# Mutating a minibinder against an Actinomadura peptidase inhibitor

The target was a family I36 peptidase inhibitor from Actinomadura, possibly a single domain of it.

Target sequence: MALVAMVPLGVVGLSAPASAGEWCGWNEICMFEDALYRGDRYVSHTAVPGRYQIDWWNGDNEISSAMNNSFDFCVRLYDNDDWTGATYTIGYDEVHSTLPGFNDRAESFIVWRCR

Starting binder sequence: QPLSPDEVIRRFMRKMRRRREVGARKADARRAYERTLATGPLPDHVIRVLEPQLALVLAELPQ

Predicted structure:
Amino acid sequence: MALVAMVPLGVVGLSAPASAGEWCGWNEICMFEDALYRGDRYVSHTAVPGRYQIDWWNGDNEISSAMNNSFDFCVRLYDNDDWTGATYTIGYDEVHSTLPGFNDRAESFIVWRCR
Amino acid sequence: QPLSPDEVIRRFMRKMRRRREVGARKADARRAYERTLATGPLPDHVIRVLEPQLALVLAELPQ
């Protein structure tokens, strides 16, 4: 239901109001509020190595599924917002319709080249 | 062993990326989608992912 276009980065940082519509393009990492790639979407425009926090208004502790549509980069989710605590990894070219043991837990993540 | 829903999605995304890379025709990408559907009834959430992925590639492919 989030009605967003390719609008100000400060709000959504993406386009596509469609739940699964424009969600994960080429070389992007996408994280979804609900299982099965549903709900609001946190989208990285491009898989870029780095350390990232999940904003509390944009999905902090809400992520329940993810897609990694990159060929060279992996994602590690962290339970705390300081890149500590329990982890969950999404490898390159992987889609995870649920995050077993980790749904609604991610507060930060890293992206690194793993290929 | 039947493919899991996530594996169906993953393979389809790979098929679309390959077609994008080689500049396949739109009809070829649509046929790949139809063949994926023909493997049997797919869960609704799978269809919801396949359709936008097809749309992404069709936007880039020549007729």

All structures and binding effects described here were predicted by computation, and none was measured.

## 1. Binder positions 20 and 53

Introducing glutamate in place of Arg20 and alanine in place of Gln53 was predicted to lower binding sharply, leaving the starting design as the current lead. Arg20 had rested against the target's Trp26, while Gln53 had grazed its Trp23, Cys24, Trp26 and Asn69. The mutant could not be placed reliably. An aromatic ring generally favors a positive neighbor over a negative one, so the charge reversal may have contributed.

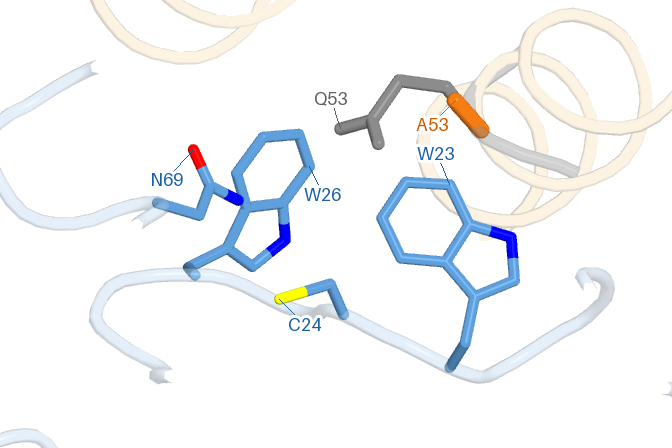
Alanine (new, orange) in place of Gln53 (old, gray), laid onto the earlier pose beside the target's Trp23, Cys24, Trp26 and Asn69 (blue). Only one of the repeated predictions is pictured each time, with dashes for its possible hydrogen bonds; a bond that most other predictions lack is treated as absent in the text.

## 2. Binder positions 13 and 21

With glutamate in place of Met13 and glutamine in place of Glu21, the complex was likely looser than with the current lead. Met13 had lain against the target's Asn69, and Glu21 had brushed its Phe71. The binder settled differently, with neither new residue holding a contact. Trading a flexible, greasy side chain for a charge at position 13 plausibly cost packing.

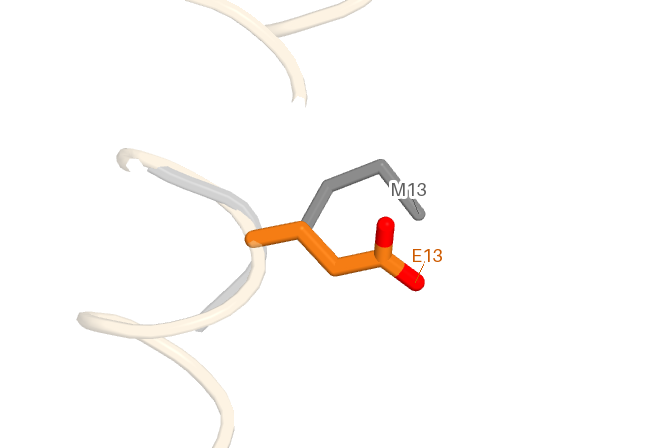
Glutamate in place of Met13, with the old binder laid onto the new pose and no target residue close enough to draw.

## 3. Binder positions 53 and 60

What phenylalanine in place of Gln53 and asparagine in place of Glu60 produced was much weaker predicted binding. Glu60 had hydrogen-bonded to the target's Trp26, and Gln53 had sat lightly against that same region. No dependable pose emerged. The ring may have crowded the surface, or the shorter asparagine may have fallen out of hydrogen-bonding range.

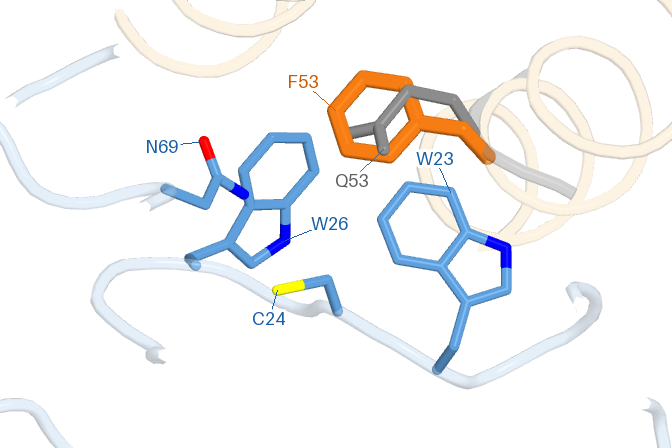
Phenylalanine in place of Gln53, laid onto the earlier pose near the target's Trp23, Cys24, Trp26 and Asn69.

## 4. Binder positions 21 and 44

Introducing tyrosine in place of Glu21 and serine in place of Asp44 was expected to lower binding greatly. Asp44 had formed a salt bridge with the target's Arg38, which neutral serine could not reproduce. Tyrosine also added bulk where Glu21 had only skimmed the target's Phe71. With the mutant's placement uncertain, either mutation could have been responsible.

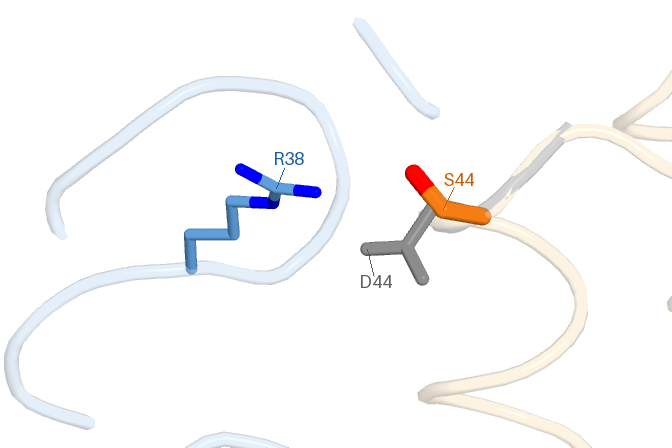
Serine in place of Asp44, laid onto the earlier pose beside the target's Arg38.

## 5. Binder positions 13 and 52

The complex with the binder bearing valine in place of Met13 and glutamate in place of Pro52 was likely looser than with the current lead. The pose changed, and neither replacement kept the old contacts, Met13 with the target's Asn69 and Pro52 with its Trp23. Valine is hydrophobic but short, suggesting that reach might matter at position 13.

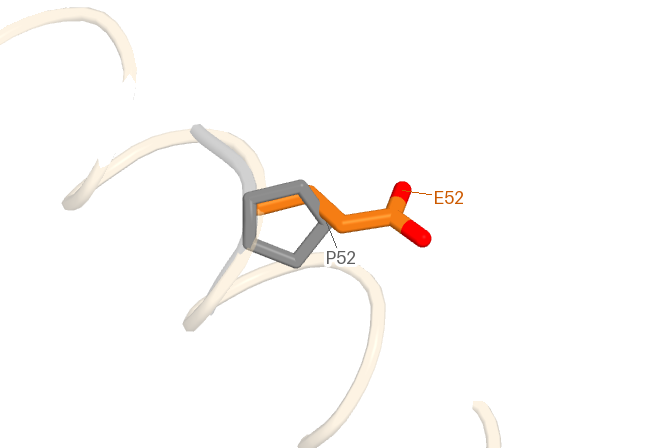
Glutamate in place of Pro52, with the old binder laid onto the new pose and no target residue within drawing range.

## 6. Binder positions 9 and 48

Glutamine in place of Ile9 and histidine in place of Arg48 produced far weaker computed binding, and no trustworthy pose. Ile9 had nestled against the target's Tyr37 and Val95, a hydrophobic patch presumably ill suited to a polar amide. Arg48 had stood near the target's likewise positive Arg38, but any relief from that repulsion was not enough.

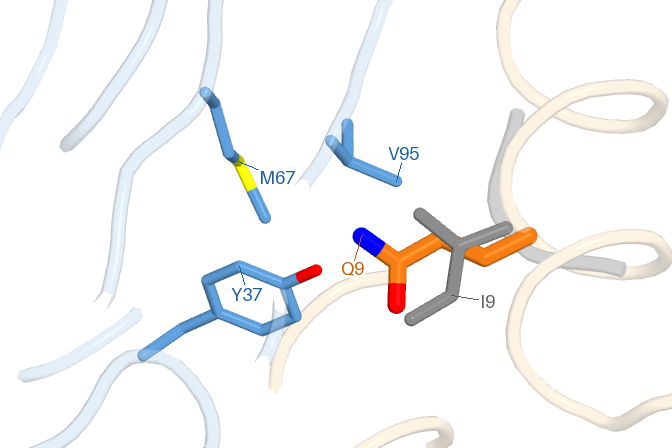
Glutamine in place of Ile9, laid onto the earlier pose near the target's Tyr37, Met67 and Val95.

## 7. Binder positions 21 and 52

Introducing alanine in place of Glu21 and asparagine in place of Pro52 was predicted to raise binding greatly, and this mutant became the current lead. Asn52 kept proline's contact with the target's Trp23 and added a hydrogen bond to the backbone of its Glu22. Ala21 gave up a marginal touch on the target's Phe71. Elsewhere, the binder's Met16 reached the target's Trp26, and its Leu56 reached Trp23. Removing a proline may have let helix 3 seat better, though neither mutation was tested alone.

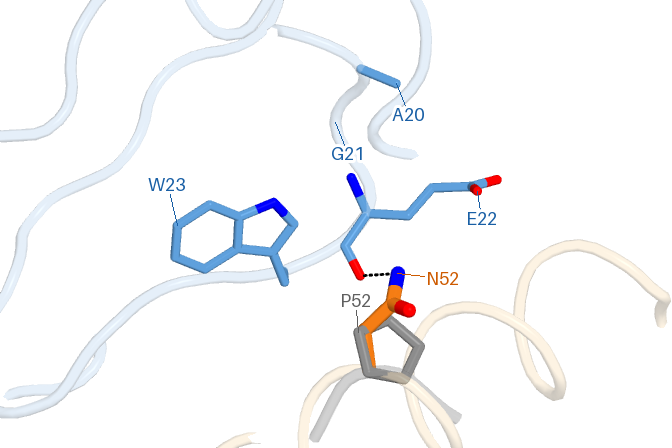
Asparagine in place of Pro52, beside the target's Ala20, Gly21, Glu22 and Trp23.

## 8. Binder positions 45 and 48

With phenylalanine in place of His45 and valine in place of Arg48, the complex was likely tighter than with the current lead, and both mutations were carried forward. His45 had leaned on the target's Leu36, whereas the more hydrophobic Phe45 also covered Tyr37 and Ser97. Val48 still touched the target's Glu22, giving up arginine's salt bridge to it but removing a positive charge near the target's Arg38. Broader packing and reduced repulsion probably outweighed the lost bridge.

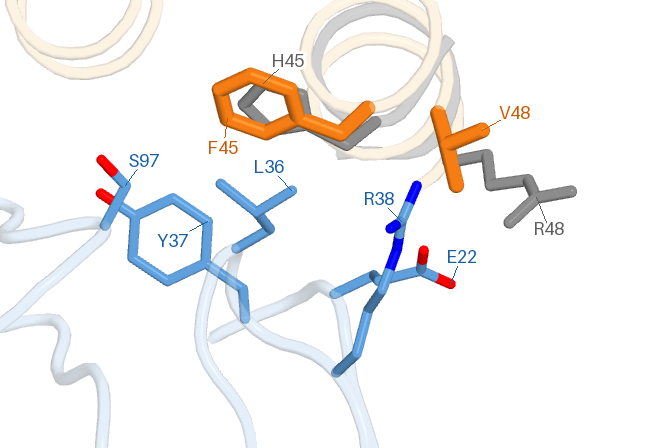
Phenylalanine in place of His45 and valine in place of Arg48, with the target's Glu22, Leu36, Tyr37, Arg38 and Ser97.

## 9. Binder positions 6 and 17

What glutamate in place of Asp6 and glutamate in place of Arg17 produced was much weaker predicted binding, with no reliable placement. Asp6 had hydrogen-bonded to the target's Tyr37 and Ser97, a geometry that a longer acid might overshoot. Arg17 had lain against the target's Trp26 and Phe71, hydrogen-bonded to Asn69 and paired with Asp93. Reversing its charge probably turned that last attraction into repulsion.

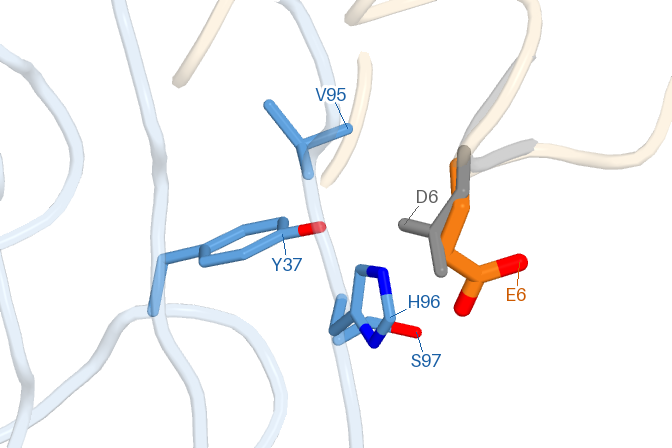
Glutamate in place of Asp6, laid onto the earlier pose near the target's Tyr37, Val95, His96 and Ser97.

## 10. Binder positions 10 and 56

Introducing tyrosine in place of Arg10 and asparagine in place of Leu56 was expected to lower binding steeply. Tyr10 touched the target's Asp93 without arginine's salt bridge or hydrogen bond. Asn56 found hydrogen bonds around the target's Cys24 and Trp26 but lost leucine's contact with Trp23. The pose shifted, separating the binder's Ile9 from the target's Tyr37. The new polar contacts apparently did not repay the lost interactions.

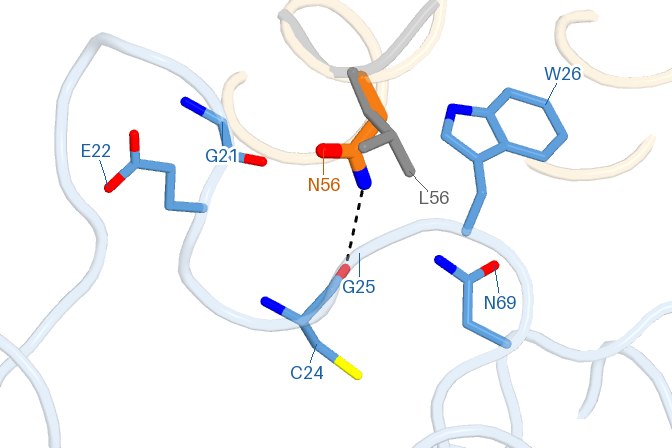
Asparagine in place of Leu56, with the old binder laid onto the new pose near the target's Cys24, Gly25, Trp26 and Asn69.

## 11. Binder positions 14 and 20

The complex with the binder bearing alanine in place of Arg14 and lysine in place of Arg20 was likely looser than with the current lead. Lys20 still rested on the target's Trp26, but Ala14 could not replace the salt bridge to its Asp93. The binder's Arg10 also lost a hydrogen bond to that aspartate's backbone, so a weakened hold on Asp93 seemed the likeliest cause.

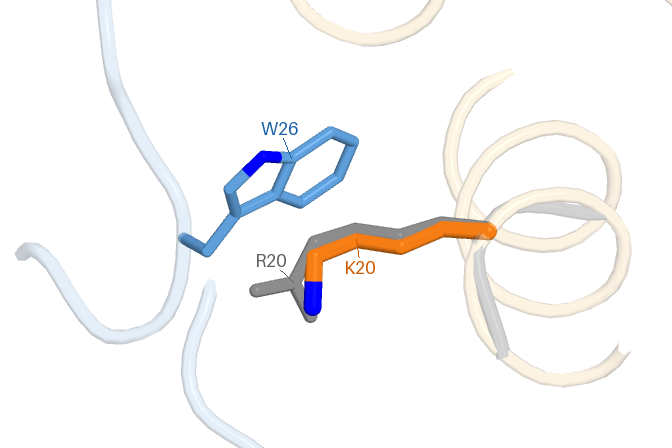
Lysine in place of Arg20 beside the target's Trp26, with the old binder laid onto the new pose.

## 12. Binder positions 6 and 52

Valine in place of Asp6 and lysine in place of Asn52 produced far weaker modelled binding. The binder adopted another pose, in which neither residue kept hold of the target. Valine's side chain could not make the hydrogen bonds to the target's Tyr37 and Ser97, and lysine did not reproduce the one to the backbone of its Glu22. Both short polar residues may have served as anchors.

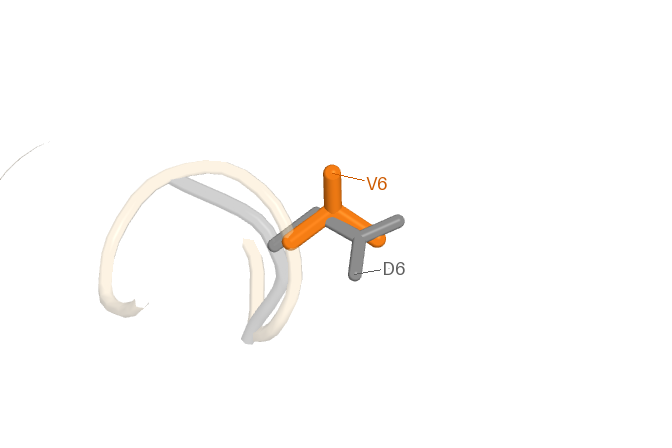
Valine in place of Asp6, with the old binder laid onto the new pose and no target residue near enough to show.

## 13. Binder positions 49 and 56

Introducing tyrosine in place of Val49 and tyrosine in place of Leu56 was predicted to lower binding greatly, and the resulting pose was uncertain. Val49 had fitted among the target's Glu22, Tyr37 and Met67, where a large ring might not find room. Leu56 had lain against the target's Trp23 and Trp26, and tyrosine's effect there could not be separated.

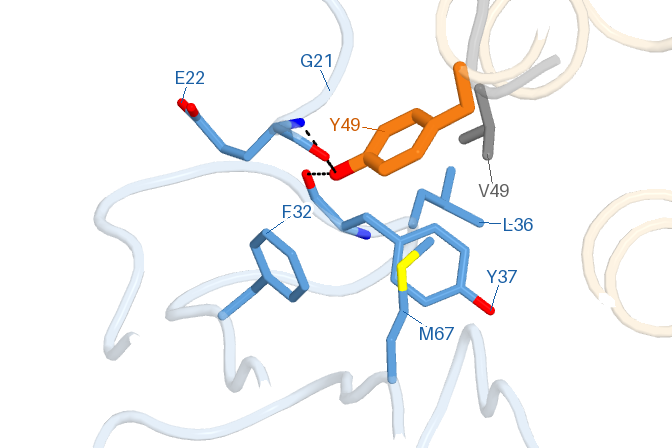
Tyrosine in place of Val49, among the target's Gly21, Glu22, Phe32, Leu36, Tyr37 and Met67.

## 14. Binder positions 10 and 56

With glycine in place of Arg10 and phenylalanine in place of Leu56, the complex was likely tighter, making this mutant the current lead. Phe56 kept the contacts with the target's Trp23 and Trp26 and extended over Gly25, whose lack of a side chain can suit a flat ring. Gly10 surrendered the salt bridge to the target's Asp93, yet the binder's Arg14 gained packing there, while its Arg17 reached the target's Ser70 and its Arg18 reached Phe71. Less bulk at position 10 may have let helix 1 settle closer.

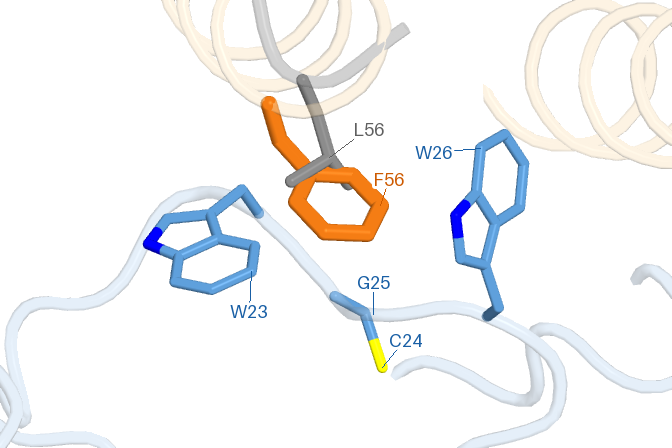
Phenylalanine in place of Leu56, against the target's Trp23, Cys24, Gly25 and Trp26.

## 15. Binder positions 17 and 56

What tyrosine in place of Arg17 and leucine in place of Phe56 produced was much weaker predicted binding. Leu56 touched the same target residues as phenylalanine had. Tyr17 stayed against the target's Trp26 and Phe71 but lost the hydrogen bonds to Asn69 and the Ser70 backbone, along with the salt bridge to Asp93. This suggested that packing alone could not replace arginine's polar network.

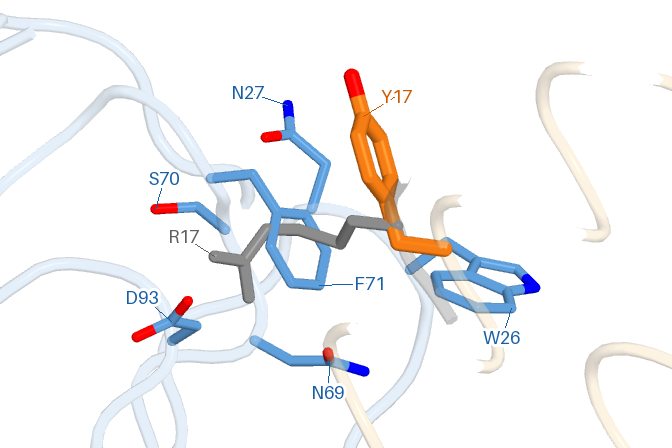
Tyrosine in place of Arg17, with the target's Trp26, Asn27, Asn69, Ser70, Phe71 and Asp93.

## 16. Binder positions 18 and 45

Introducing methionine in place of Arg18 and tyrosine in place of Phe45 was expected to leave binding about the same, and the current lead was retained. Met18 met the target's Phe71 as arginine had, and Tyr45 covered the same Leu36, Tyr37 and Ser97. Position 18 apparently needed no charge, and position 45 seemed to tolerate a hydroxyl.

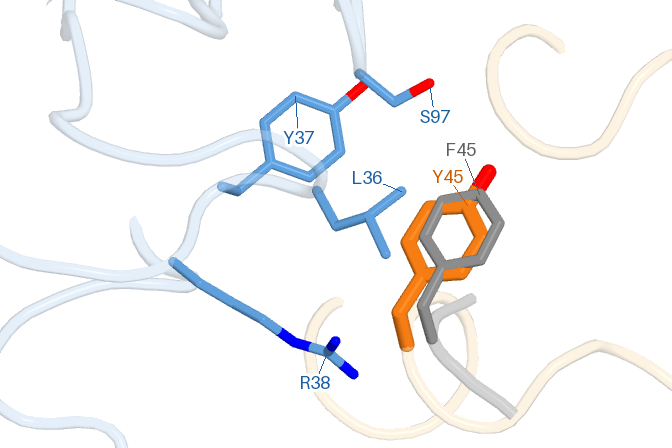
Tyrosine in place of Phe45, beside the target's Leu36, Tyr37, Arg38 and Ser97.

## 17. Binder positions 6 and 56

The complex with the binder bearing valine in place of Asp6 and lysine in place of Phe56 was likely far looser than with the current lead. No credible pose was found. Valine again removed the hydrogen-bonding group facing the target's Tyr37 and Ser97, while lysine put a flexible, charged chain where a ring had covered the target's tryptophans. Both probably hurt.

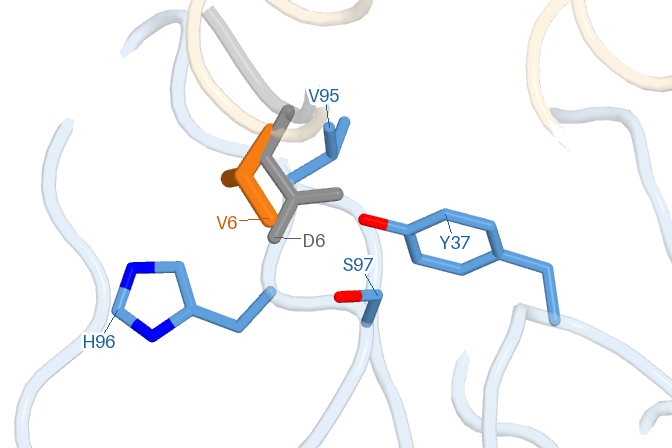
Valine in place of Asp6, laid onto the earlier pose near the target's Tyr37, Val95, His96 and Ser97.

## 18. Binder positions 6 and 56

Asparagine in place of Asp6 and leucine in place of Phe56 produced far weaker computed binding and an unresolved pose. Leucine had sat against the target's Trp23 and Trp26 in earlier leads, so suspicion fell mainly on position 6. Asparagine resembles aspartate in shape, but its neutral amide may not have sustained the hydrogen bonds to the target's Tyr37 and Ser97.

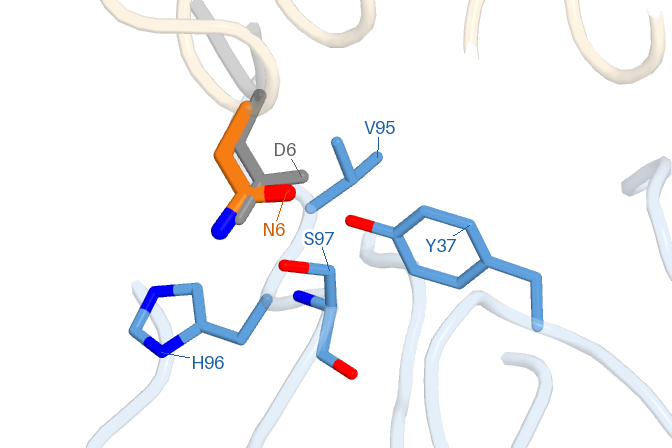
Asparagine in place of Asp6, laid onto the earlier pose near the target's Tyr37, Val95, His96 and Ser97.

## What the target wants from a binder

Mutant 14 was the best design overall, carrying Gly10, Ala21, Phe45, Val48, Asn52 and Phe56. It was predicted to bind far better than the starting design, with a confidently modelled interface.

Final binder sequence: QPLSPDEVIGRFMRKMRRRRAVGARKADARRAYERTLATGPLPDFVIVVLENQLAFVLAELPQ

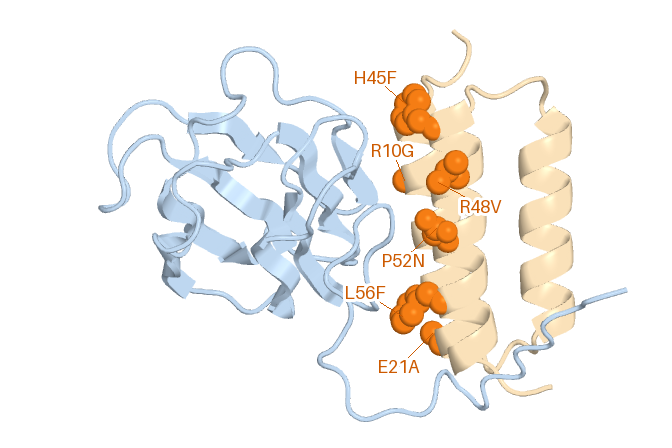
The final complex, with the target pale blue, the binder pale orange and the side chains that differ from the start as orange spheres.

Because mutations came in pairs, each position's preference was an inference. On the binder's helix 1, the predictions favored Asp6 for hydrogen bonds to the target's Tyr37 and Ser97, and Arg14 and Arg17 for pairing with its Asp93, Arg17 also bonding to Asn69 and Ser70. They favored hydrophobic Ile9 against the target's Tyr37 and Val95, long Met13 against Met67 and Asn69, and small residues at binder positions 10 and 21.

On helix 3, they favored an aromatic ring at position 45 over the target's Leu36 and Tyr37, compact valines at 48 and 49, asparagine at 52 bonding to the target's Glu22, and phenylalanine at 56 across its Trp23, Gly25 and Trp26. They argued against replacing the binder's Asp6 or Arg17, even with similar chemistry in the case of Asp6, and against charges at positions 13 and 52, bulk at 49, and polar or charged side chains at 9 and 56.